Molecular recognition of a Bacteroidales lysozyme by a minibinder

A binder at this site faced a mixed surface: helices bearing leucine, valine and alanine side chains, interspersed with charged groups and bordered by loops. The chemical problem was to cover nonpolar surface while accommodating polar atoms that would otherwise bond to water. The target was a lysozyme from Bacteroidales, possibly a single domain of it, and the binder was a helical protein of 94 residues.

Target sequence: MERCAVFRRFGKDSVLLAVLSYNVGVYRLLGGGRLKKSRLVRKLEAGDRDIYREYVSFRMYRGKVLKGLEVRRKVEFALLFVP

Starting binder: QRRRRFRRFLRRLIRRLKKKLSKIIEKLLSPTTTKKTIKSLERELEEIIEFFMKPVKEAEKKTPPSPEFFDILFTILDTLEEIKRFLRRLRRRL

Folding the sequences together gives this model.
Amino acid sequence: MERCAVFRRFGKDSVLLAVLSYNVGVYRLLGGGRLKKSRLVRKLEAGDRDIYREYVSFRMYRGKVLKGLEVRRKVEFALLFVP
Amino acid sequence: QRRRRFRRFLRRLIRRLKKKLSKIIEKLLSPTTTKKTIKSLERELEEIIEFFMKPVKEAEKKTPPSPEFFDILFTILDTLEEIKRFLRRLRRRL
């Protein structure tokens, strides 16, 4: 699935979401198959700019919080989030 | 004291990278964006990667980074490379 096409509609959030999707997959963000649309995307579609907690929540691997993934989310957000 | 110095270094570096990346994102959203525009942004991103690597190499000469700081520096570089891939794929679709 082509990330740049899928996330283009998210405007200034498109790069942030594309980067995250390379790590967690498009369906975990947008929903698809049996997966519900993420809270992150629901908040963004509603115009809610307070999304740090939702973005950093993508820090789980096989049911466990990985500190490395948490650090990665924080760095990505700091570099790419446009208020 | 060494950890505090590296944390200050990282905060300053991330702040400066954020300013540069925000300009790229802003230009990407412009209604006048073309293949030529995206290609120029890819070149700007390459310059940002060089901007990032220069102070990292200088800091490494003075004091090797701890594994924790190395992981953060790698994450920054990996993020910059992911953006470069995104821009390249977007250009190809235009």

All structures and outcomes here were computed, and none was measured in an assay. Each design was compared with its parent, the best design up to that point. Residues belong to the binder unless marked as the target's.

Design 1. I14R+K18Q+L21E altered helix 1, where I14 lay against target A78, K18 and L21 touched target L79, and K18 hydrogen-bonded to the backbone of target F81. Predicted binding was severely impaired. No reliable complex emerged. Placing charges against nonpolar surface was a plausible cause, though no single mutation could be blamed.

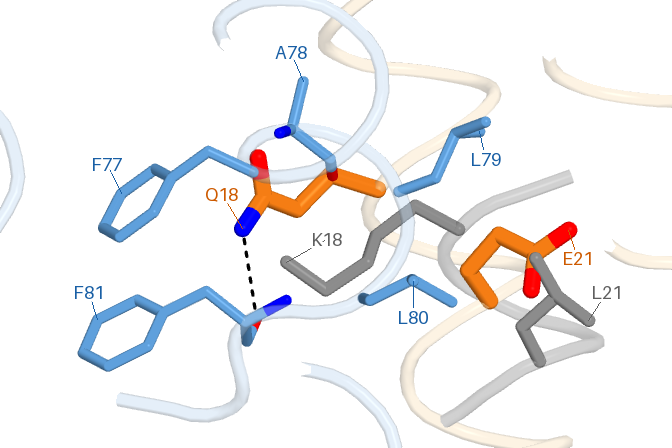
L21E and K18Q near target A78, L79 and F81, with old side chains gray, new ones orange and target residues blue. Dashes in these pictures mark polar contacts in a single prediction; the discussion ignores those that don't recur across predictions.

Design 2. S22H+R85K+F86Y replaced a serine that grazed target V82, an arginine with no stable partner, and a phenylalanine resting on target C4, V15 and A18. The predicted effect on affinity was beneficial, and this design became the parent. H22 hydrogen-bonded to the backbone of target L79 and F81 and lay against target V82, while K85 and Y86 both reached target Y22. The wider coverage probably helped, but the credit could not be divided.

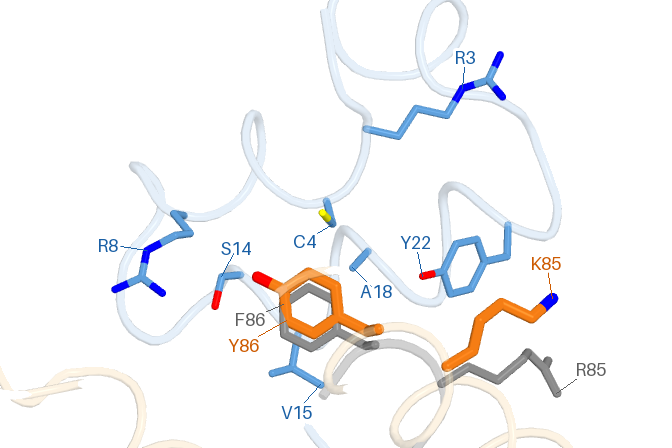
F86Y and R85K near target C4, V15, A18 and Y22.

Design 3. L90W enlarged a helix 3 residue that touched target R8. The substitution was predicted to be neutral for affinity. The indole met the same arginine and found no further partner, so its bulk apparently added little.

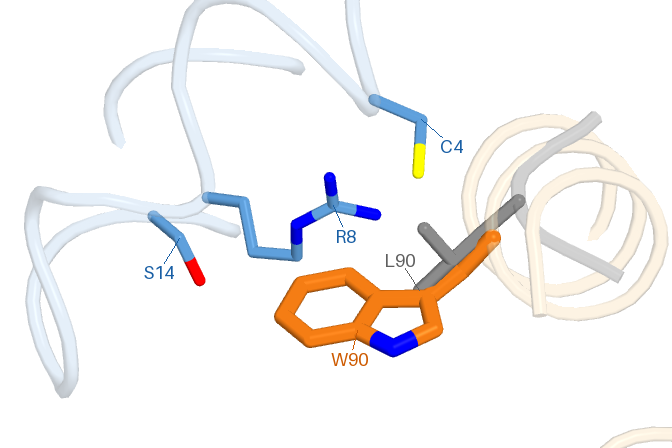
L90W near target C4, R8 and S14.

Design 4. I76A+E82D+Y86K changed helix 3. I76 had touched target L79; E82 had formed a salt bridge with target R72 and met target V19 and Y22; Y86 had covered target C4, V15, A18 and Y22. Carrying these mutations, the binder was expected to attach far less firmly. Its placement became uncertain, perhaps because two side chains were shortened and a ring gave way to a charge all at once.

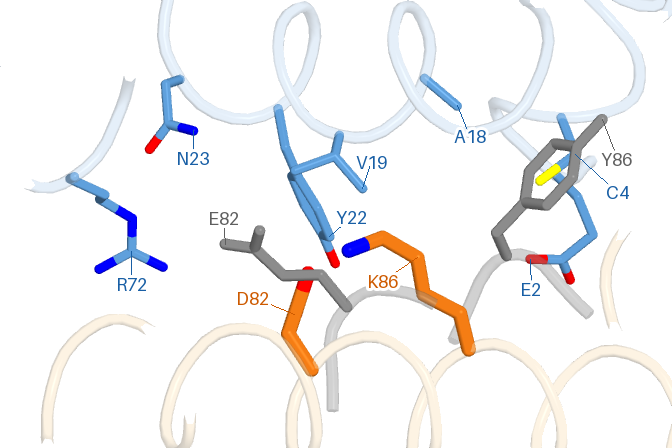
Y86K and E82D near target C4, A18, Y22 and R72.

Design 5. L17T+L21E+E82P replaced two leucines on target L79, the second also touching target L80, and the glutamate paired with target R72. The computed verdict on binding was strongly unfavorable. No dependable pose was found. Lost nonpolar contact, a lost salt bridge and a helix-disrupting proline could each have contributed.

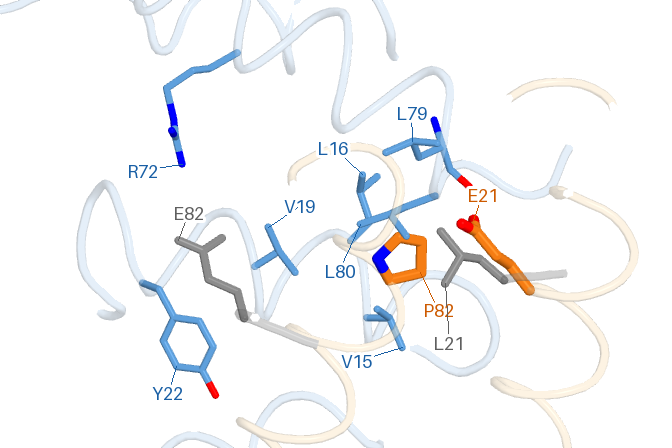
E82P and L21E, laid onto the earlier design's pose, near target R72, L79 and L80.

Design 6. L21F+Y86M+R89M changed the leucine on target L79 and L80, the tyrosine spanning target C4, V15, A18 and Y22, and an arginine on target C4. Modelled binding was greatly impaired. F21 kept both partners, but M86 met only target C4 and V19, and M89 had no lasting contact. Poorer coverage at position 86 or crowding at 21 may have been responsible.

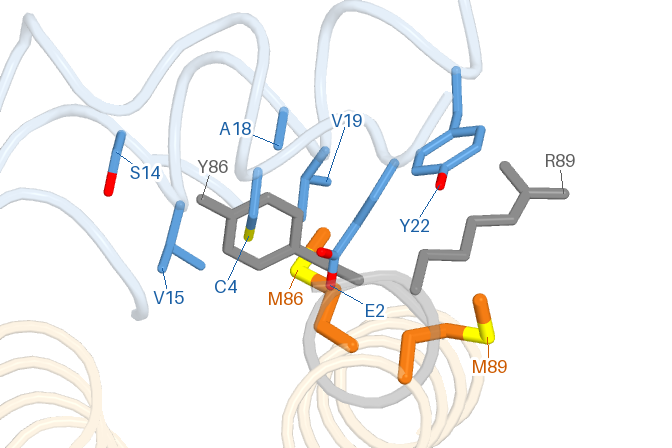
Y86M and R89M near target C4, V15, A18 and Y22.

Design 7. L17Q changed only a leucine resting on target L79. The expected effect on affinity was highly detrimental. Q17 made no stable contact, and K18 also left target L79. A polar amide evidently could not replace the close fit of one leucine against another.

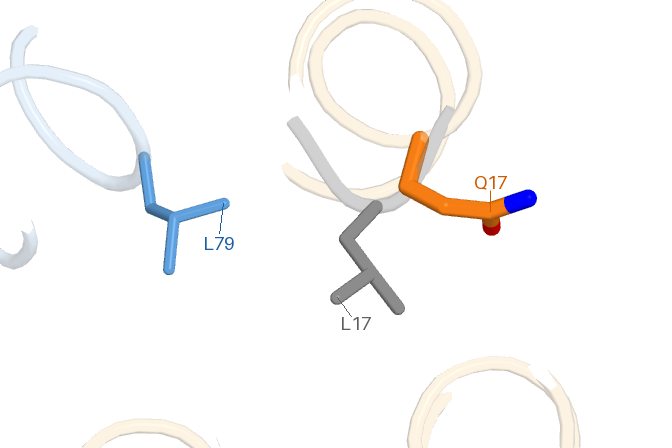
L17Q near target L79.

Design 8. K18R+L21R+E82R put arginines in place of two residues touching target L79 and the glutamate paired with target R72. The substitutions were predicted to reduce affinity sharply. R18 and R21 hydrogen-bonded to the target backbone and R82 to target N23, but H22 lost its backbone bonds and R82 sat near target R72 and R73. Repulsion and the loss of leucine probably outweighed the new bonds.

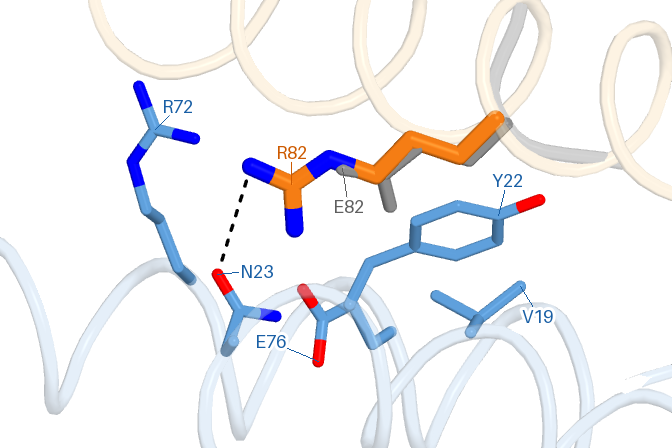
E82R near target Y22, N23, R72 and E76.

Design 9. K18R alone replaced the lysine lying on target L79. With it, the binder was expected to attach about as firmly as the parent. R18 kept that contact and bonded to the backbone of target A78 and F81, perhaps merely replacing bonds to water. This pointed to L21R, E82R or the combination as the trouble in design 8.

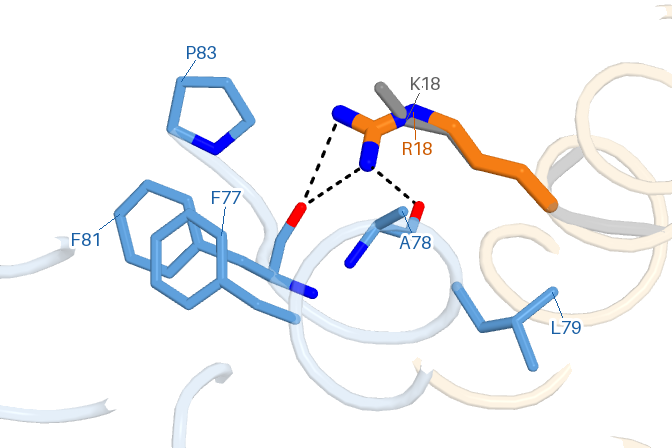
K18R near target A78, L79 and F81.

Design 10. L17H put an imidazole in place of the leucine on target L79. The predicted verdict was strongly unfavorable. Like glutamine, histidine failed to hold the contact, suggesting that this position needed nonpolar surface.

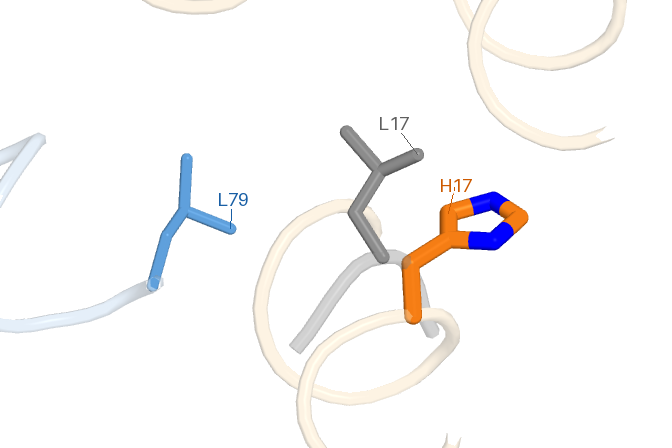
L17H near target L79.

Design 11. K18N+K85H+R89M changed residues touching target L79, Y22 and C4, respectively. Predicted binding was preserved. N18 stayed on target L79 and gained backbone hydrogen bonds, H85 stayed on target Y22, and M89 only brushed the target. These positions seemed tolerant, which made R89M a less likely culprit in design 6.

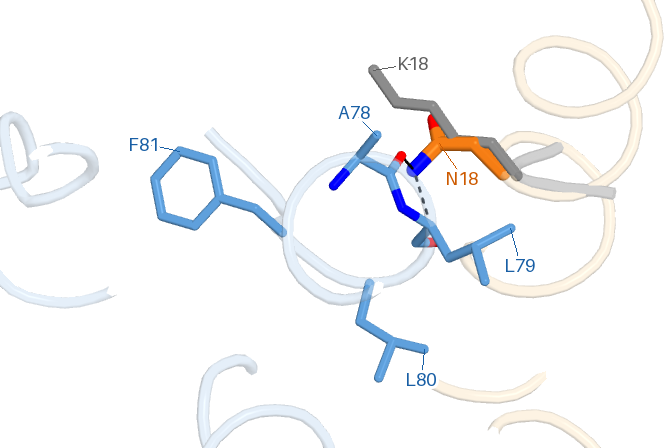
K18N near target A78, L79 and F81.

Design 12. H22F+D78E+R93W replaced the backbone-bonding histidine and two residues in salt bridges, D78 with target R72 and R93 with target E2. No appreciable effect on affinity was expected. F22 lay against target F81, V82 and P83, E78 kept its bridge, and W93 covered target E2, C4 and A5. New packing may have offset the lost polar bonds.

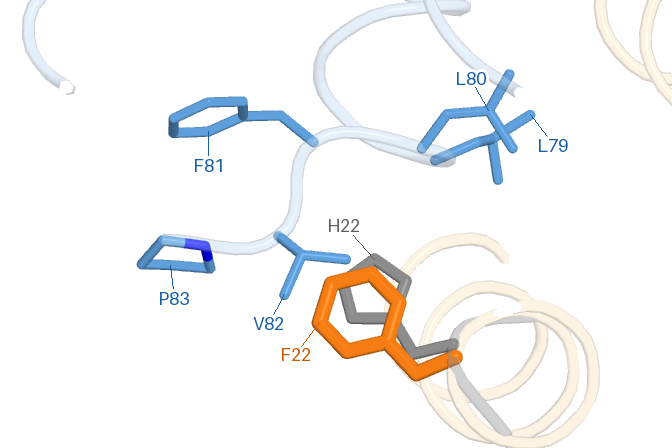
H22F near target F81, V82 and P83.

Design 13. K18F+I76F+R93T changed two residues flanking target L79 and the arginine on target E2 and C4. The substitutions greatly reduced predicted affinity. No convincing complex was obtained. Since positions 18 and 93 had accepted other changes, crowding by F76 was a reasonable suspicion, though it was not tested alone.

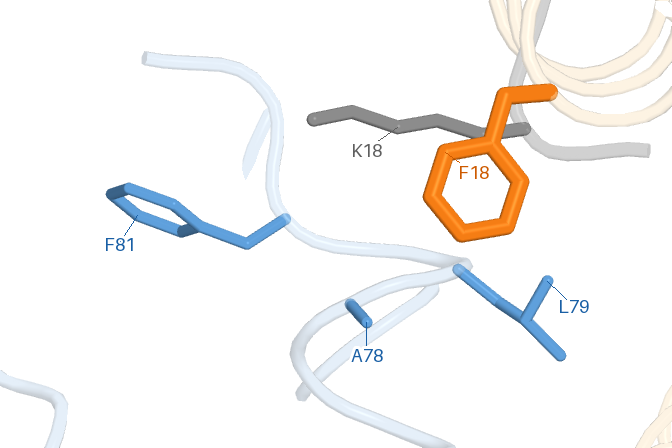
K18F near target A78, L79 and F81.

Design 14. K18E+K85R+R89Y again varied the contacts with target L79, Y22 and C4. The binder was predicted to attach with much the same firmness. All three contacts survived, and Y89 also touched target E2. The tolerated charge reversal suggested that position 18 did not depend on a positive charge.

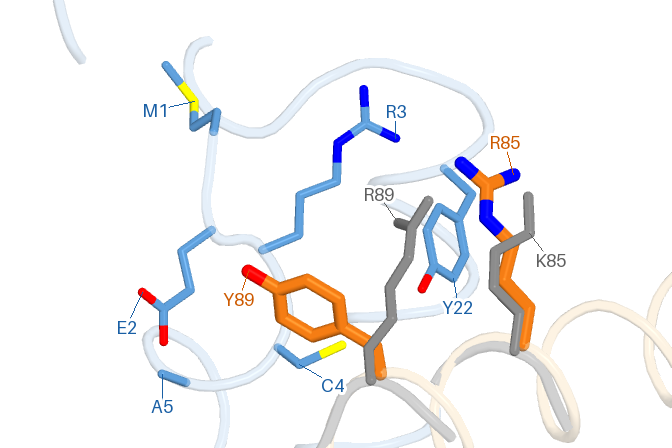
R89Y and K85R near target E2, C4 and Y22.

Design 15. I25E replaced a helix 1 isoleucine nestled among target K12, V15, L80 and V82. The computed binding verdict was unfavorable. E25 retained only target V15, and H22 lost its backbone hydrogen bonds. A carboxylate probably suited this largely nonpolar patch poorly, despite the target lysine nearby.

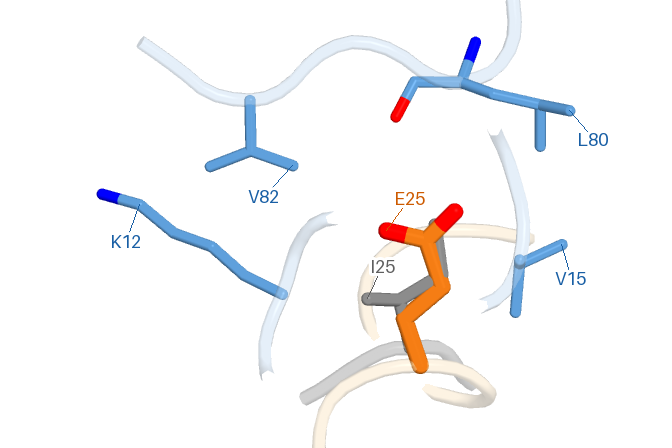
I25E near target K12, V15, L80 and V82.

Design 16. K39R+Y86F+R93S changed a helix 2 lysine with no stable target contact, the tyrosine over target C4, V15, A18 and Y22, and the arginine paired with target E2. Modelled binding was preserved. R39 remained unengaged, F86 kept all but target Y22, and S93 grazed target C4, while R89 took up a salt bridge with target E2. The ring at 86 appeared to matter more than its hydroxyl.

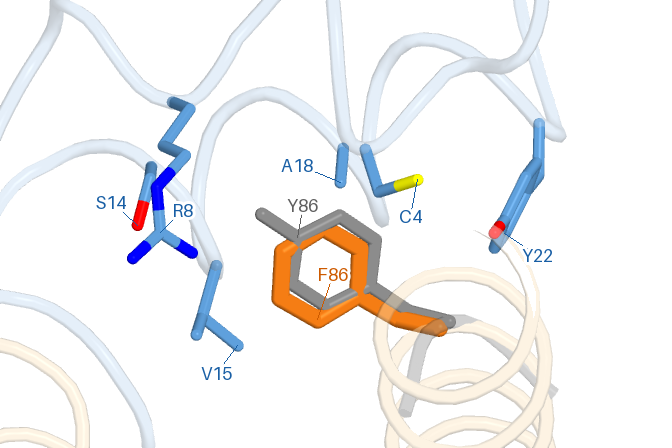
Y86F near target C4, V15, A18 and Y22.

Design 17. R89E reversed the charge of the helix 3 residue touching target C4. The predicted effect on affinity was beneficial, and this design became the parent. E89 hydrogen-bonded to target Y22 and to the backbone of target R3. A carboxylate can accept bonds from both a phenolic hydroxyl and a backbone amide, which likely explained a gain not seen in designs with methionine or tyrosine here.

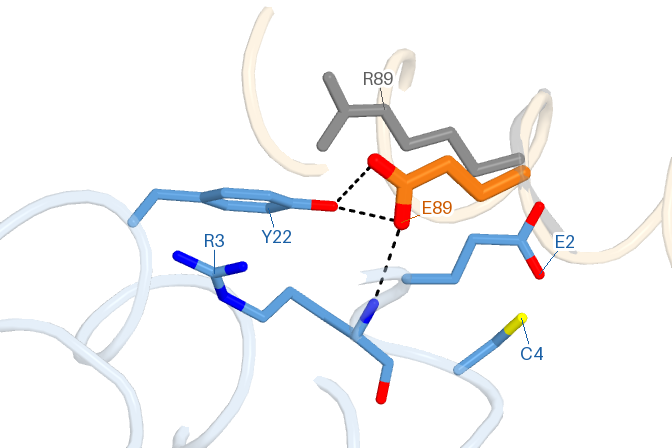
R89E near target R3, C4 and Y22.

Design 18. K85R+Y86V+E89D changed the lysine on target Y22, the tyrosine over target R3, C4, V15 and A18, and the newly bonded glutamate. The substitutions were predicted to reduce affinity. R85 kept its contact, but V86 no longer reached target R3 or V15. D89 still bonded to target Y22, but lost the backbone bond and sat near the like charge of target E2. Either shortened side chain could have caused the decline.

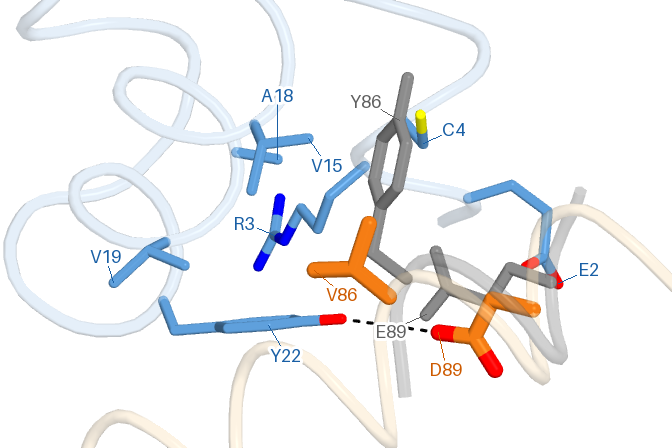
Y86V and E89D near target E2, R3, V15 and Y22.

Design 19. T75A trimmed a helix 3 threonine touching target R72 and V75. The binder was expected to attach as firmly as its parent. Alanine kept both contacts, so the hydroxyl apparently contributed little.

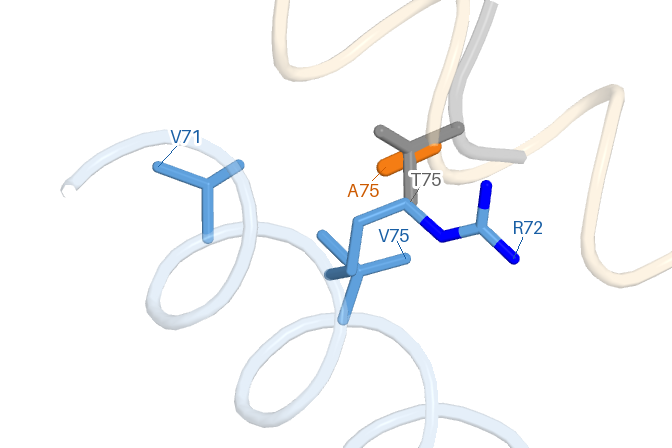
T75A near target V71, R72 and V75.

The best design overall was design 17, carrying S22H+R85K+F86Y+R89E. Its interface was modelled with confidence, and its predicted binding was far better than that of the starting binder.

Final binder: QRRRRFRRFLRRLIRRLKKKLHKIIEKLLSPTTTKKTIKSLERELEEIIEFFMKPVKEAEKKTPPSPEFFDILFTILDTLEEIKKYLRELRRRL

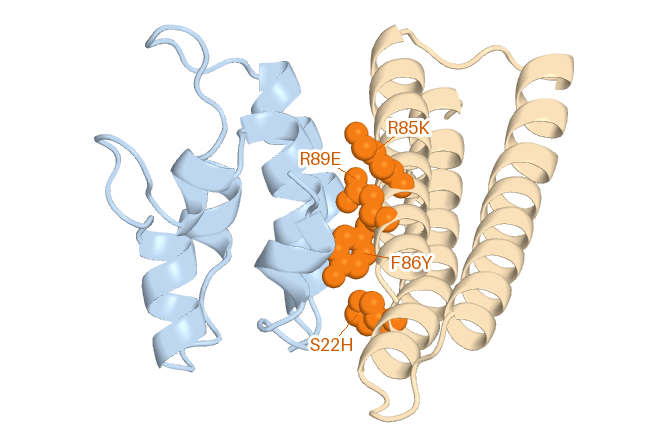
The final complex, with the target pale blue, the binder pale orange and side chains that differ from the start as orange spheres.

The predictions favored a nonpolar core around target V15, L79 and L80. Single mutations supported leucine at 17 and isoleucine at 25, while L21 and I76 were supported only by combined changes. On helix 3, the predictions favored an aromatic ring at 86 over target C4, V15 and A18, and glutamate at 89 to reach target Y22 and the backbone of target R3. The better designs also kept acids at 78 and 82 facing target R72. Position 22 accepted histidine or phenylalanine, and positions 18, 75, 85, 90 and 93 allowed some variety. The changes to avoid were polar or charged side chains at 17 and 25 and, less certainly, a charge at 21, loss of the ring at 86, or a positive charge or proline at 82.